Student: Which surface of thiamine-phosphate synthase from Helicobacter pylori does this 86-residue minibinder cover?

The target is: MFDANCLKLMFVAGSQDFYHIKGGKNDRINALLDALELALQSKITAFQFRQKGDLALQDPIEIKQLALECQKLCQKYGAPFIVNDEVQLALELKADGVHVGQEDMAIEEVMALCKKRLFIGLSVNTLEQALKVRHLDGVAYFGVGPIFPTQSKKDKQVVGVELLKKIKDSGIKKPLIAIGGITAHNASKLREYGGIAVISAITQAKDKALAVGKLLKNA

The starting binder is: SDEDEEEFARQLTRAEQVRLMRFMRKLASRAERGERGDGEVSEDDPPEDKRLFRQHQDFLRRRGLEGLSIEEKLDYAIMIFLRFNQ

Modelled complex:
């Protein structure tokens, strides 16, 4: 079910991440779907559906339909499809995984709902948080970030590469994925700690296939 | 009726349903930007997209719903496909 190799390069996005595209919500939806298919063709190793923020879809019906369309693309190319935050949506879609943070549903409840049906990623923002949950076998990987400054999470305190180092040095064996402000330029600094997740490095790239290729070489 | 809606949904594969909805989003975008009339297809649109859209328009016509805007047609298709393909 879970293969840690899927963490090598995770594309994280929703329609809101195409705010640079002229037009309305349908144009942003089309941009997401086009970008996802191109990224999958370019060999990203997983996709996380993240629909939140000011320009995100608000109607649960539209959100579910868009998530299903992303899931079909992931299935076509054999990449895991992960849902961000929305545990019930992940279950309804039979997603490959769900990813939750510290402010979402309690991890014990997530584990109970998702047991053996889909894998779970959990964000940790401090070494203390990671240590508290290090033995939870139901959690497949930790997300760690934001590593570098980023507009996508500008209210979040940057935790830096140092947190990745602290977690690894503490003897935690849980697979890690770094997120926040990662570009082809700085990705090599993260290689020894685990995988990488990106949003704008793909969504804002003029040549998305080239961007994915550069990220894969440096991951 | 629900039976007619279910029959329409099952006439299309999941891939065809997705393709139809993506095409209707393109039509809605063109109309919103003023590039074409509401729901107006182009001669250059892919034949399969036009075929699926015609199939959906025929379904709507049989239900007396041919007067819906392209946005309303899209919303209705989403509702049908979610209901009958969960």
């Amino acid at each position: 079910m879970f293969d840690a190799n899927c963490l090598k390069l995770m594309f994280v996005a929703g329609s809101q991440d195409f705010y640079h595209i002229k037009g309305g919500k349908n144009d942003r939806i089309n941009a997401l779907l086009d970008a996802l298919e191109l990224a999958l063709q370019s060999k990203i190793t997983a996709f996380q559906f993240r629909q939140k923020g000011d320009l995100a879809l608000q109607d649960p019906i539209e959100i579910k339909q868009l998530a299903l369309e992303c899931q079909k693309l992931c299935q076509k190319y054999g990449a895991p499809f992960i849902v961000n935050d929305e545990v019930q949506l992940a279950l309804e879609l039979k997603a490959d995984g769900v990813h939750v943070g510290q402010e979402d549903m309690a991890i014990e409840e997530v584990m109970a709902l998702c047991k053996k049906r889909l894998f779970i990623g959990l964000s940790v923002n401090t070494l203390e948080q990671a240590l508290k949950v290090r033995h939870l076998d139901g959690v497949a990987y930790f997300g760690v970030g934001p590593i570098f400054p980023t507009q996508s999470k500008k209210d979040k305190q940057v935790v830096g590469v140092e947190l990745l180092k602290k977690i690894k040095d503490s003897g935690i064996k849980k697979p890690l994925i770094a997120i926040g402000g990662i570009t082809a330029h700085n990705a090599s600094k993260l290689r020894e700690y685990g995988g990488i997740a990106v949003i704008s490095a793909i969504t804002q790239a003029k040549d998305k296939a080239l961007a994915v290729g550069k990220l894969l070489k440096n991951a | 009726s629900d039976e007619d809606e279910e029959e329409f949904a099952r006439q299309l594969t999941r891939a065809e349903q997705v393709r139809l909805m993506r095409f209707m989003r393109k039509l809605a975008s063109r109309a919103e930007r003023g590039e074409r009339g509401d729901g107006e297809v182009s001669e250059d649109d892919p034949p399969e997209d036009k075929r699926l859209f015609r199939q959906h328009q025929d379904f709507l016509r049989r239900r007396g719903l041919e007067g819906l805007s392209i946005e309303e047609k899209l919303d209705y298709a989403i509702m049908i496909f979610l209901r009958f393909n969960q």

Tutor: A mostly helical face, mixing charged, polar and greasy side chains. Every structure and binding outcome here is computed, not measured. Each round builds on the best design so far.

Student: Would A15I leave the binder binding any differently from the start?

Tutor: Yes, more weakly, by prediction, so the start stays. The swap enlarges a side chain on binder helix 2, but neither version has a reliable pose, so contacts cannot explain it.

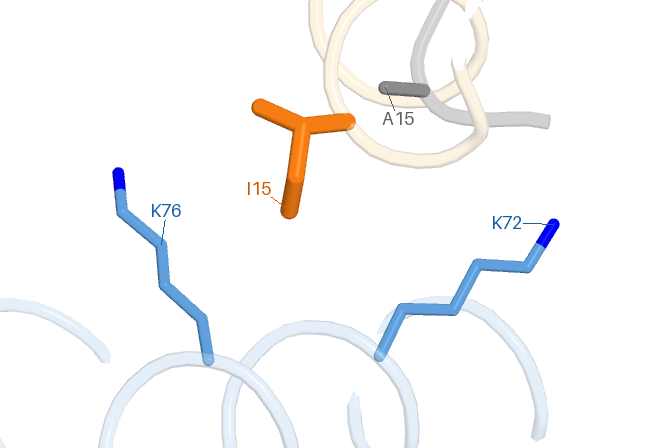
A15I with target Lys72 and Lys76, showing the old side chain gray, the new one orange and target residues blue. The close-ups each come from a single predicted structure, whose polar contacts are dashed; the text goes by what most predictions agree on, which may be fewer bonds.

Student: Quick check on L74I: gain, loss or wash?

Tutor: A large predicted gain, and it is kept. The binder now takes a definite pose, though its Ile74, on helix 4, only grazes target Asn26. Branching nearer the backbone may settle the binder's own packing, but that is inference.

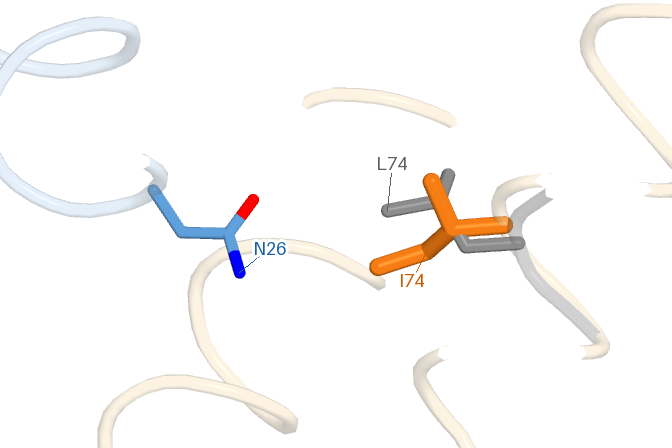
L74I beside target Asn26.

Student: Does the binder bind better with R25H+I78L?

Tutor: No, it is modelled as far worse, and both are dropped. Binder Arg25, on helix 2, lies against target Asn26, Ile29 and Asn30 and forms a salt bridge with Glu69. Binder Ile78, on helix 4, rests on target Ile61 and Gln65. With both replaced the pose becomes uncertain, and this round cannot divide the blame.

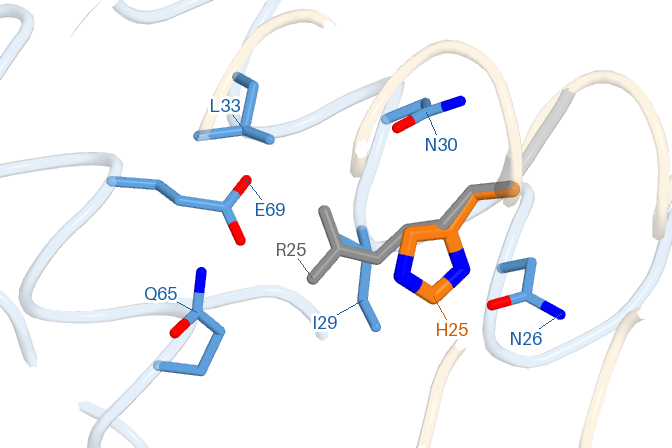
R25H laid onto the earlier pose, with target Asn26, Ile29, Asn30 and Glu69.

Student: How would you characterise the outcome of D75R?

Tutor: Improved predicted binding, so it carries forward. Asp75 on binder helix 4 sits near the similarly negative target Glu62. Arginine instead pairs with target Asp59 and leans on Ile61. Turning repulsion into attraction probably outweighs the contacts helix 2 loses with target Asn30 and Lys72.

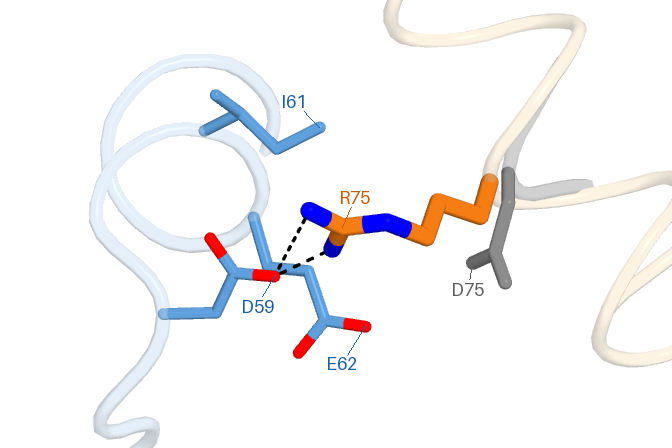
D75R with target Asp59, Ile61 and Glu62.

Student: Does I78L alone weaken binding?

Tutor: Yes, sharply, in the prediction, so binder Ile78 stays. Isoleucine fits against target Ile61 and Gln65, while leucine yields no trustworthy pose. The two are equal in size and both greasy, which suggests that shape matters here.

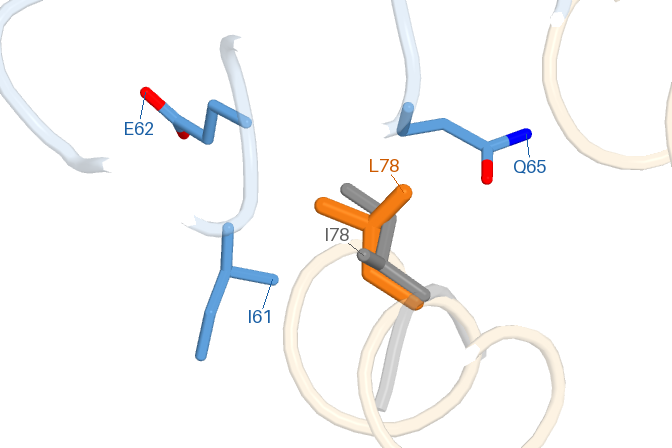
I78L with target Ile61, Glu62 and Gln65.

Student: True or false: E32R makes a weaker binder.

Tutor: True, it is computed to be far weaker and is discarded. Glu32 on binder helix 2 lies near target Asp27, so reversing its charge looks attractive, yet arginine leaves the pose unresolved. The contacts do not say why.

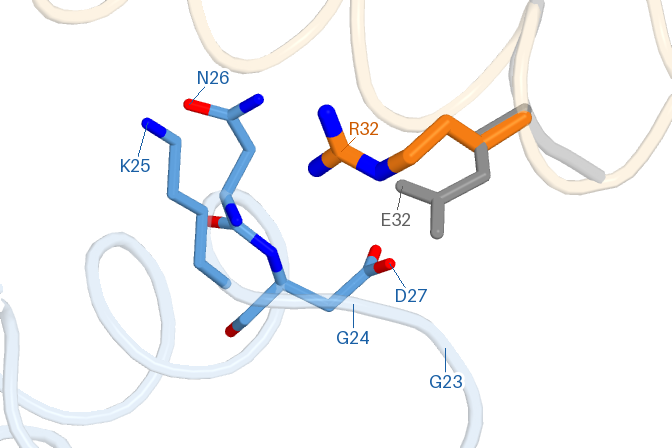
E32R laid onto the earlier pose, with target Gly23, Gly24, Lys25 and Asp27.

Student: Would V18I make any difference?

Tutor: Yes, stronger binding is predicted, making this the best design so far. Val18 on binder helix 2 touches target Glu69, and isoleucine reaches Lys72 too. Its extra carbon plausibly meets the hydrocarbon stem of that lysine.

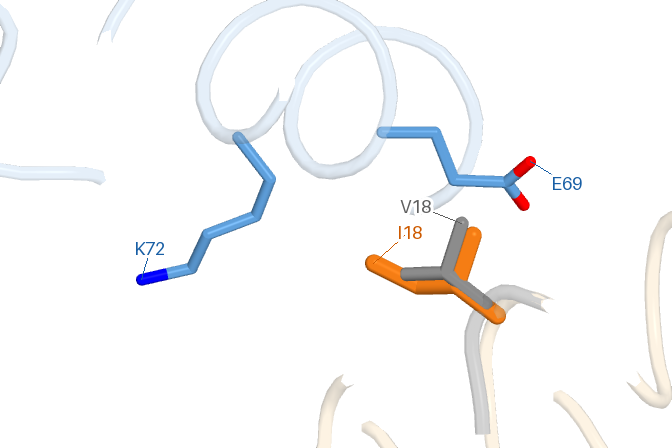
V18I with target Glu69 and Lys72.

Student: I18V+I80L: gain, loss or wash?

Tutor: A predicted loss, so neither is adopted. Binder Val18 gives up target Lys72, and binder Ile78 loses touch with target Glu62. Position 80, on helix 4, has no lasting target contact either way. Undoing the previous swap could explain this, though an indirect effect of I80L is possible.

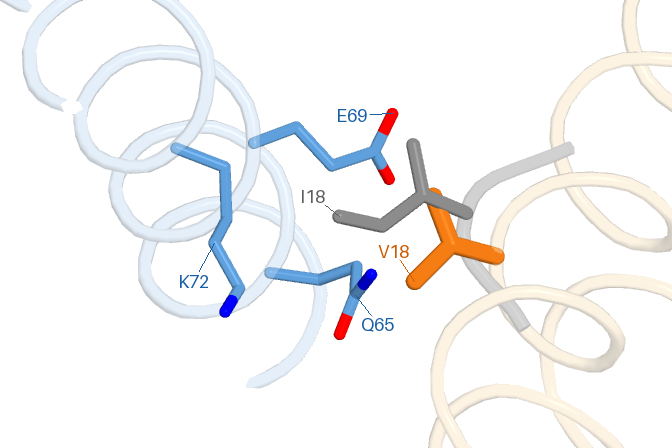
I18V with target Gln65, Glu69 and Lys72.

Student: Is binding better with R14S+M21L?

Tutor: Yes, better as modelled, and both helix 2 swaps are kept. Binder Arg14 presses a positive charge against target Lys72, whereas neutral serine just brushes it. Binder Met21 skims target Gln65 and Glu69, whereas leucine settles onto Gln65. Less repulsion, snugger packing or both may be responsible.

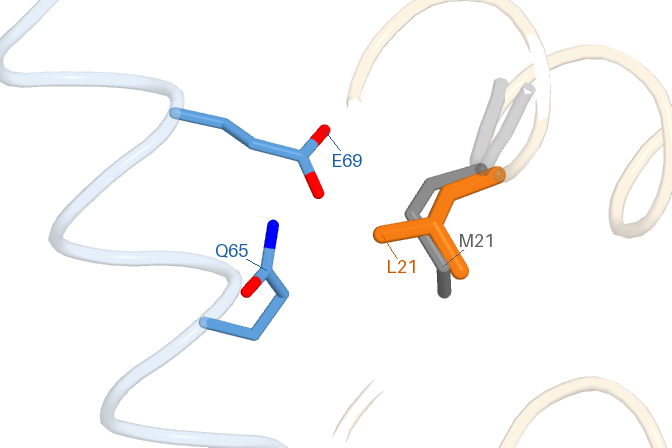
M21L with target Gln65 and Glu69.

Student: Characterise the outcome of S29Y+L82H.

Tutor: Greatly impaired predicted binding, so both go. Ser29 on binder helix 2 hydrogen-bonds to target Asp27, while tyrosine merely rests against it. Leu82 on binder helix 4 covers target Ile61 and Lys64, while the more polar histidine keeps only Ile61. Binder Arg33 also loses its salt bridge to target Asp27. New contacts with target Gly23, Gly24 and Asn30 apparently cannot compensate.

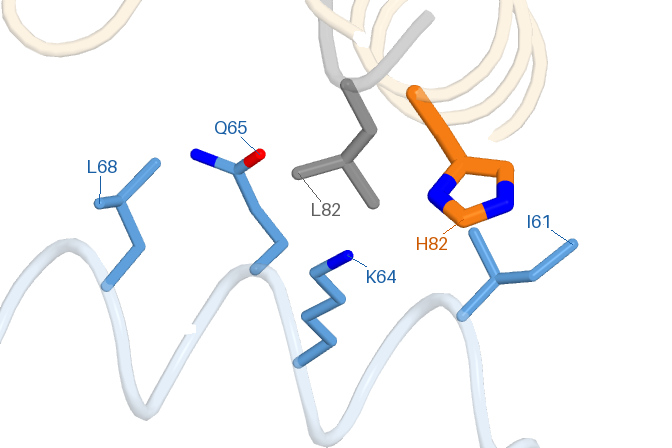
L82H with target Ile61, Lys64, Gln65 and Leu68.

Student: Does A15I+I18V weaken binding?

Tutor: No, it is predicted to strengthen it, and the pair carries forward. Binder Ala15 has no consistent partner, but Ile15 lies along target Lys72 and Lys76, and binder Val18 now retains both target Glu69 and Lys72. Binder Ser14, Leu21 and Arg22 gain contacts too, although Ile78 slips off target Ile61. Each swap features in an earlier losing round, so their value seems to depend on the rest of the binder.

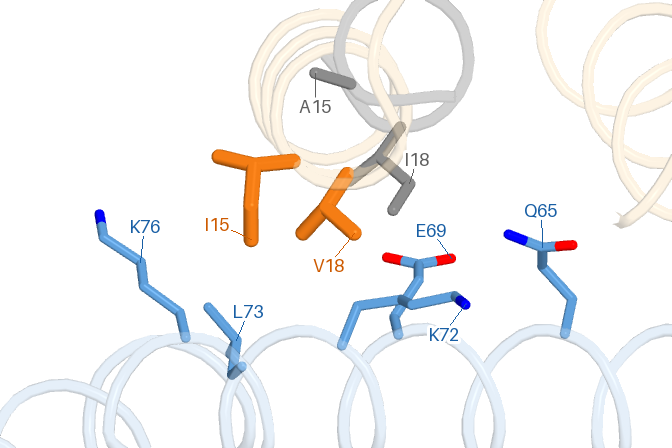
A15I and I18V with target Glu69, Lys72, Leu73 and Lys76.

Student: True or false: I15Q+K26Y makes a weaker binder.

Tutor: True, far weaker by prediction, and both are set aside. Polar Gln15 on the binder loses target Lys72 and Lys76. Further along helix 2, Lys26 grazes target Asn30, while tyrosine finds no stable partner. Binder Ser14, Arg22 and Arg25 also shed contacts, suggesting a loosened helix, though either swap might cause that.

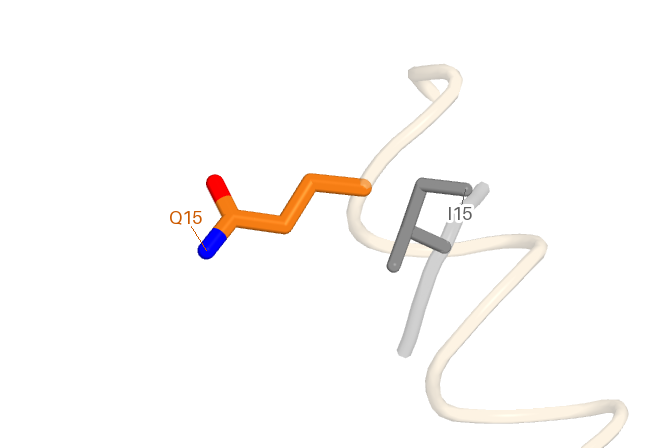
I15Q with the old binder laid onto the new pose and no target residue near enough to draw.

Student: Would S29N change binding at all?

Tutor: Yes, much weaker binding is expected, so binder Ser29 remains. Asparagine still hydrogen-bonds to target Asp27 and adds packing against it and Asn26, so the contacts do not explain the drop. Perhaps only a small side chain fits comfortably, which would agree with the tyrosine round.

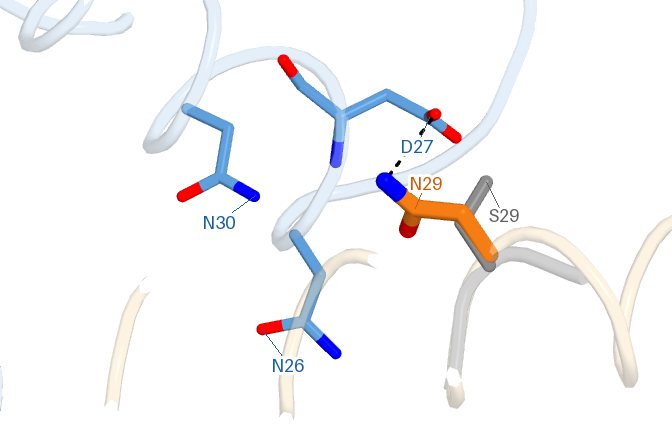
S29N with target Asn26, Asp27 and Asn30.

Student: Quick check on L82I: gain, loss or wash?

Tutor: A predicted wash, so binder Leu82 stays. Both side chains sit against target Ile61, Lys64 and Gln65. Unlike position 78, this site seems to accept either branching pattern.

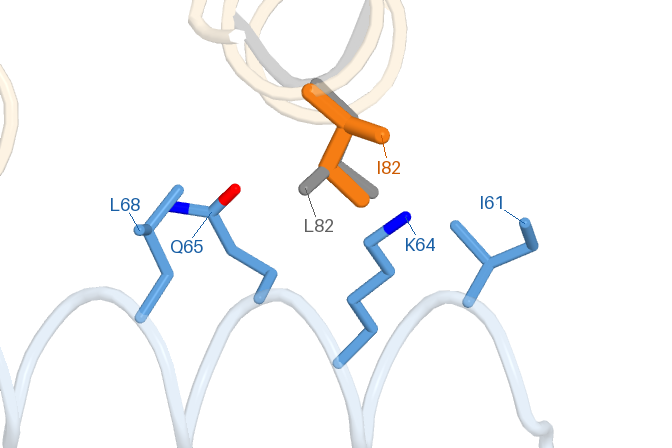
L82I with target Ile61, Lys64 and Gln65.

Student: Does the binder do better with R25L?

Tutor: No, its computed binding is far worse, so binder Arg25 is retained. With leucine, no dependable pose emerges. Arginine offers a long stem to target Asn26, Ile29 and Asn30 and a charged tip to Glu69. Presumably neither leucine nor histidine can do both jobs.

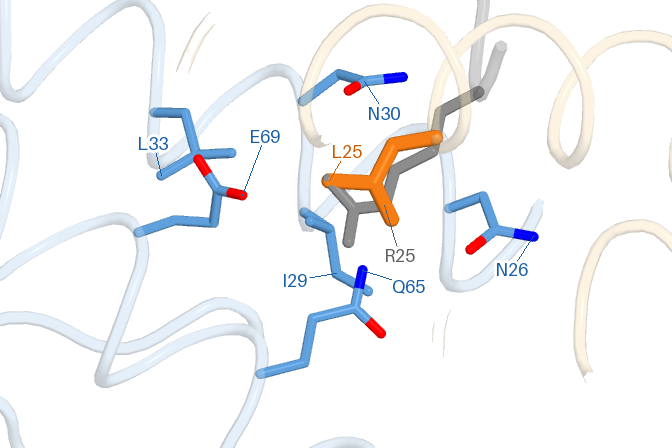
R25L with target Asn26, Ile29, Asn30 and Glu69.

Student: How would you characterise E32Y+N85S?

Tutor: Severely impaired binding in the model, and neither is kept. Binder Tyr32 removes the like charge near target Asp27 and touches Gly23. In a binder loop, shortening Asn85 to serine forfeits contact with target Leu68. The cost could come from either swap.

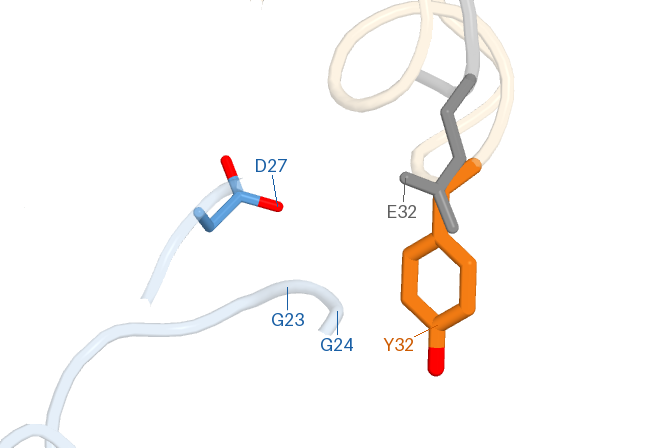
E32Y with target Gly23, Gly24 and Asp27.

Student: Does V18L+E32L weaken binding?

Tutor: Yes, the predicted drop is large, so the pair is rejected. Binder Leu18 keeps target Glu69 and Lys72, and binder Leu32 trades the like charge near target Asp27 for contact with Gly23. Binder Arg22 and Ile78 gain contacts, but Ser14 and Ile15 lose their packing on the target lysines. That loss may matter, though neither swap is tested alone.

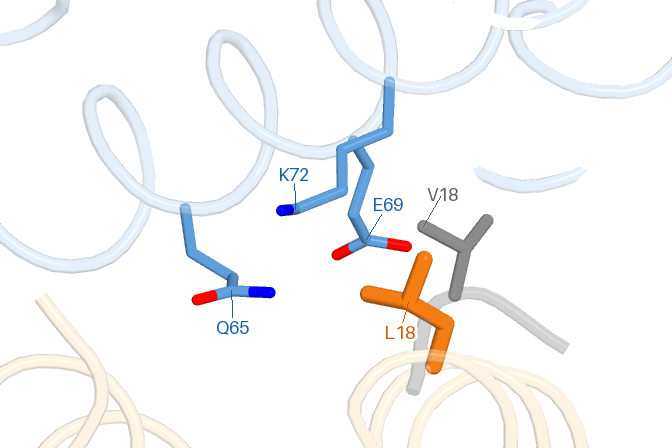
V18L with target Gln65, Glu69 and Lys72.

Student: Which design is best overall?

Tutor: The one from the A15I+I18V round, predicted to bind far better than the start. It carries R14S+A15I+M21L+L74I+D75R, with position 18 back at valine.

Its sequence is: SDEDEEEFARQLTSIEQVRLLRFMRKLASRAERGERGDGEVSEDDPPEDKRLFRQHQDFLRRRGLEGLSIEEKIRYAIMIFLRFNQ

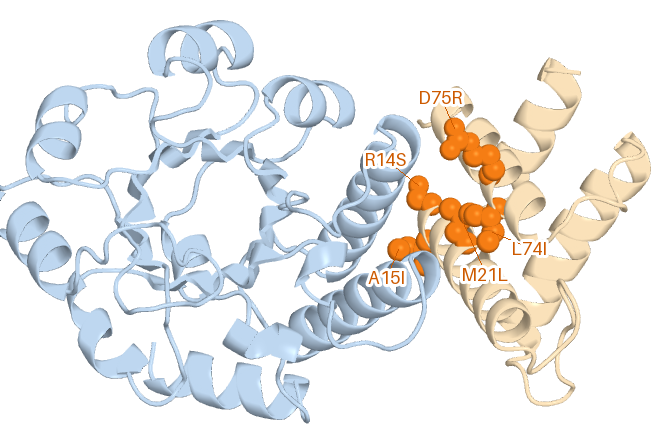
The final complex, target pale blue and binder pale orange, with side chains that differ from the start as orange spheres.

Student: So what does this target want from a binder?

Tutor: The predictions favor two helices combining branched, greasy side chains with arginines aimed at acidic residues. On binder helix 2, that means Ile15, Val18 and Leu21 along target Lys76, Lys72, Glu69 and Gln65, with neutral Ser14 beside them. Binder Arg22 pairs with target Asp34 and Glu37, and binder Arg25 with target Glu69. Binder Arg33 and the small Ser29 hold target Asp27.

On binder helix 4, they favor isoleucine at 74 and 78, Arg75 facing target Asp59 and Glu62, and Met79 and either leucine or isoleucine at 82 over target Ile61.

They disfavor leucine at binder positions 25, 74 or 78, an acid at 75 and larger side chains at 29. Every variant replacing binder Glu32 also fares far worse, though only arginine is tried alone, so nearby like charges are not by themselves a reason to swap.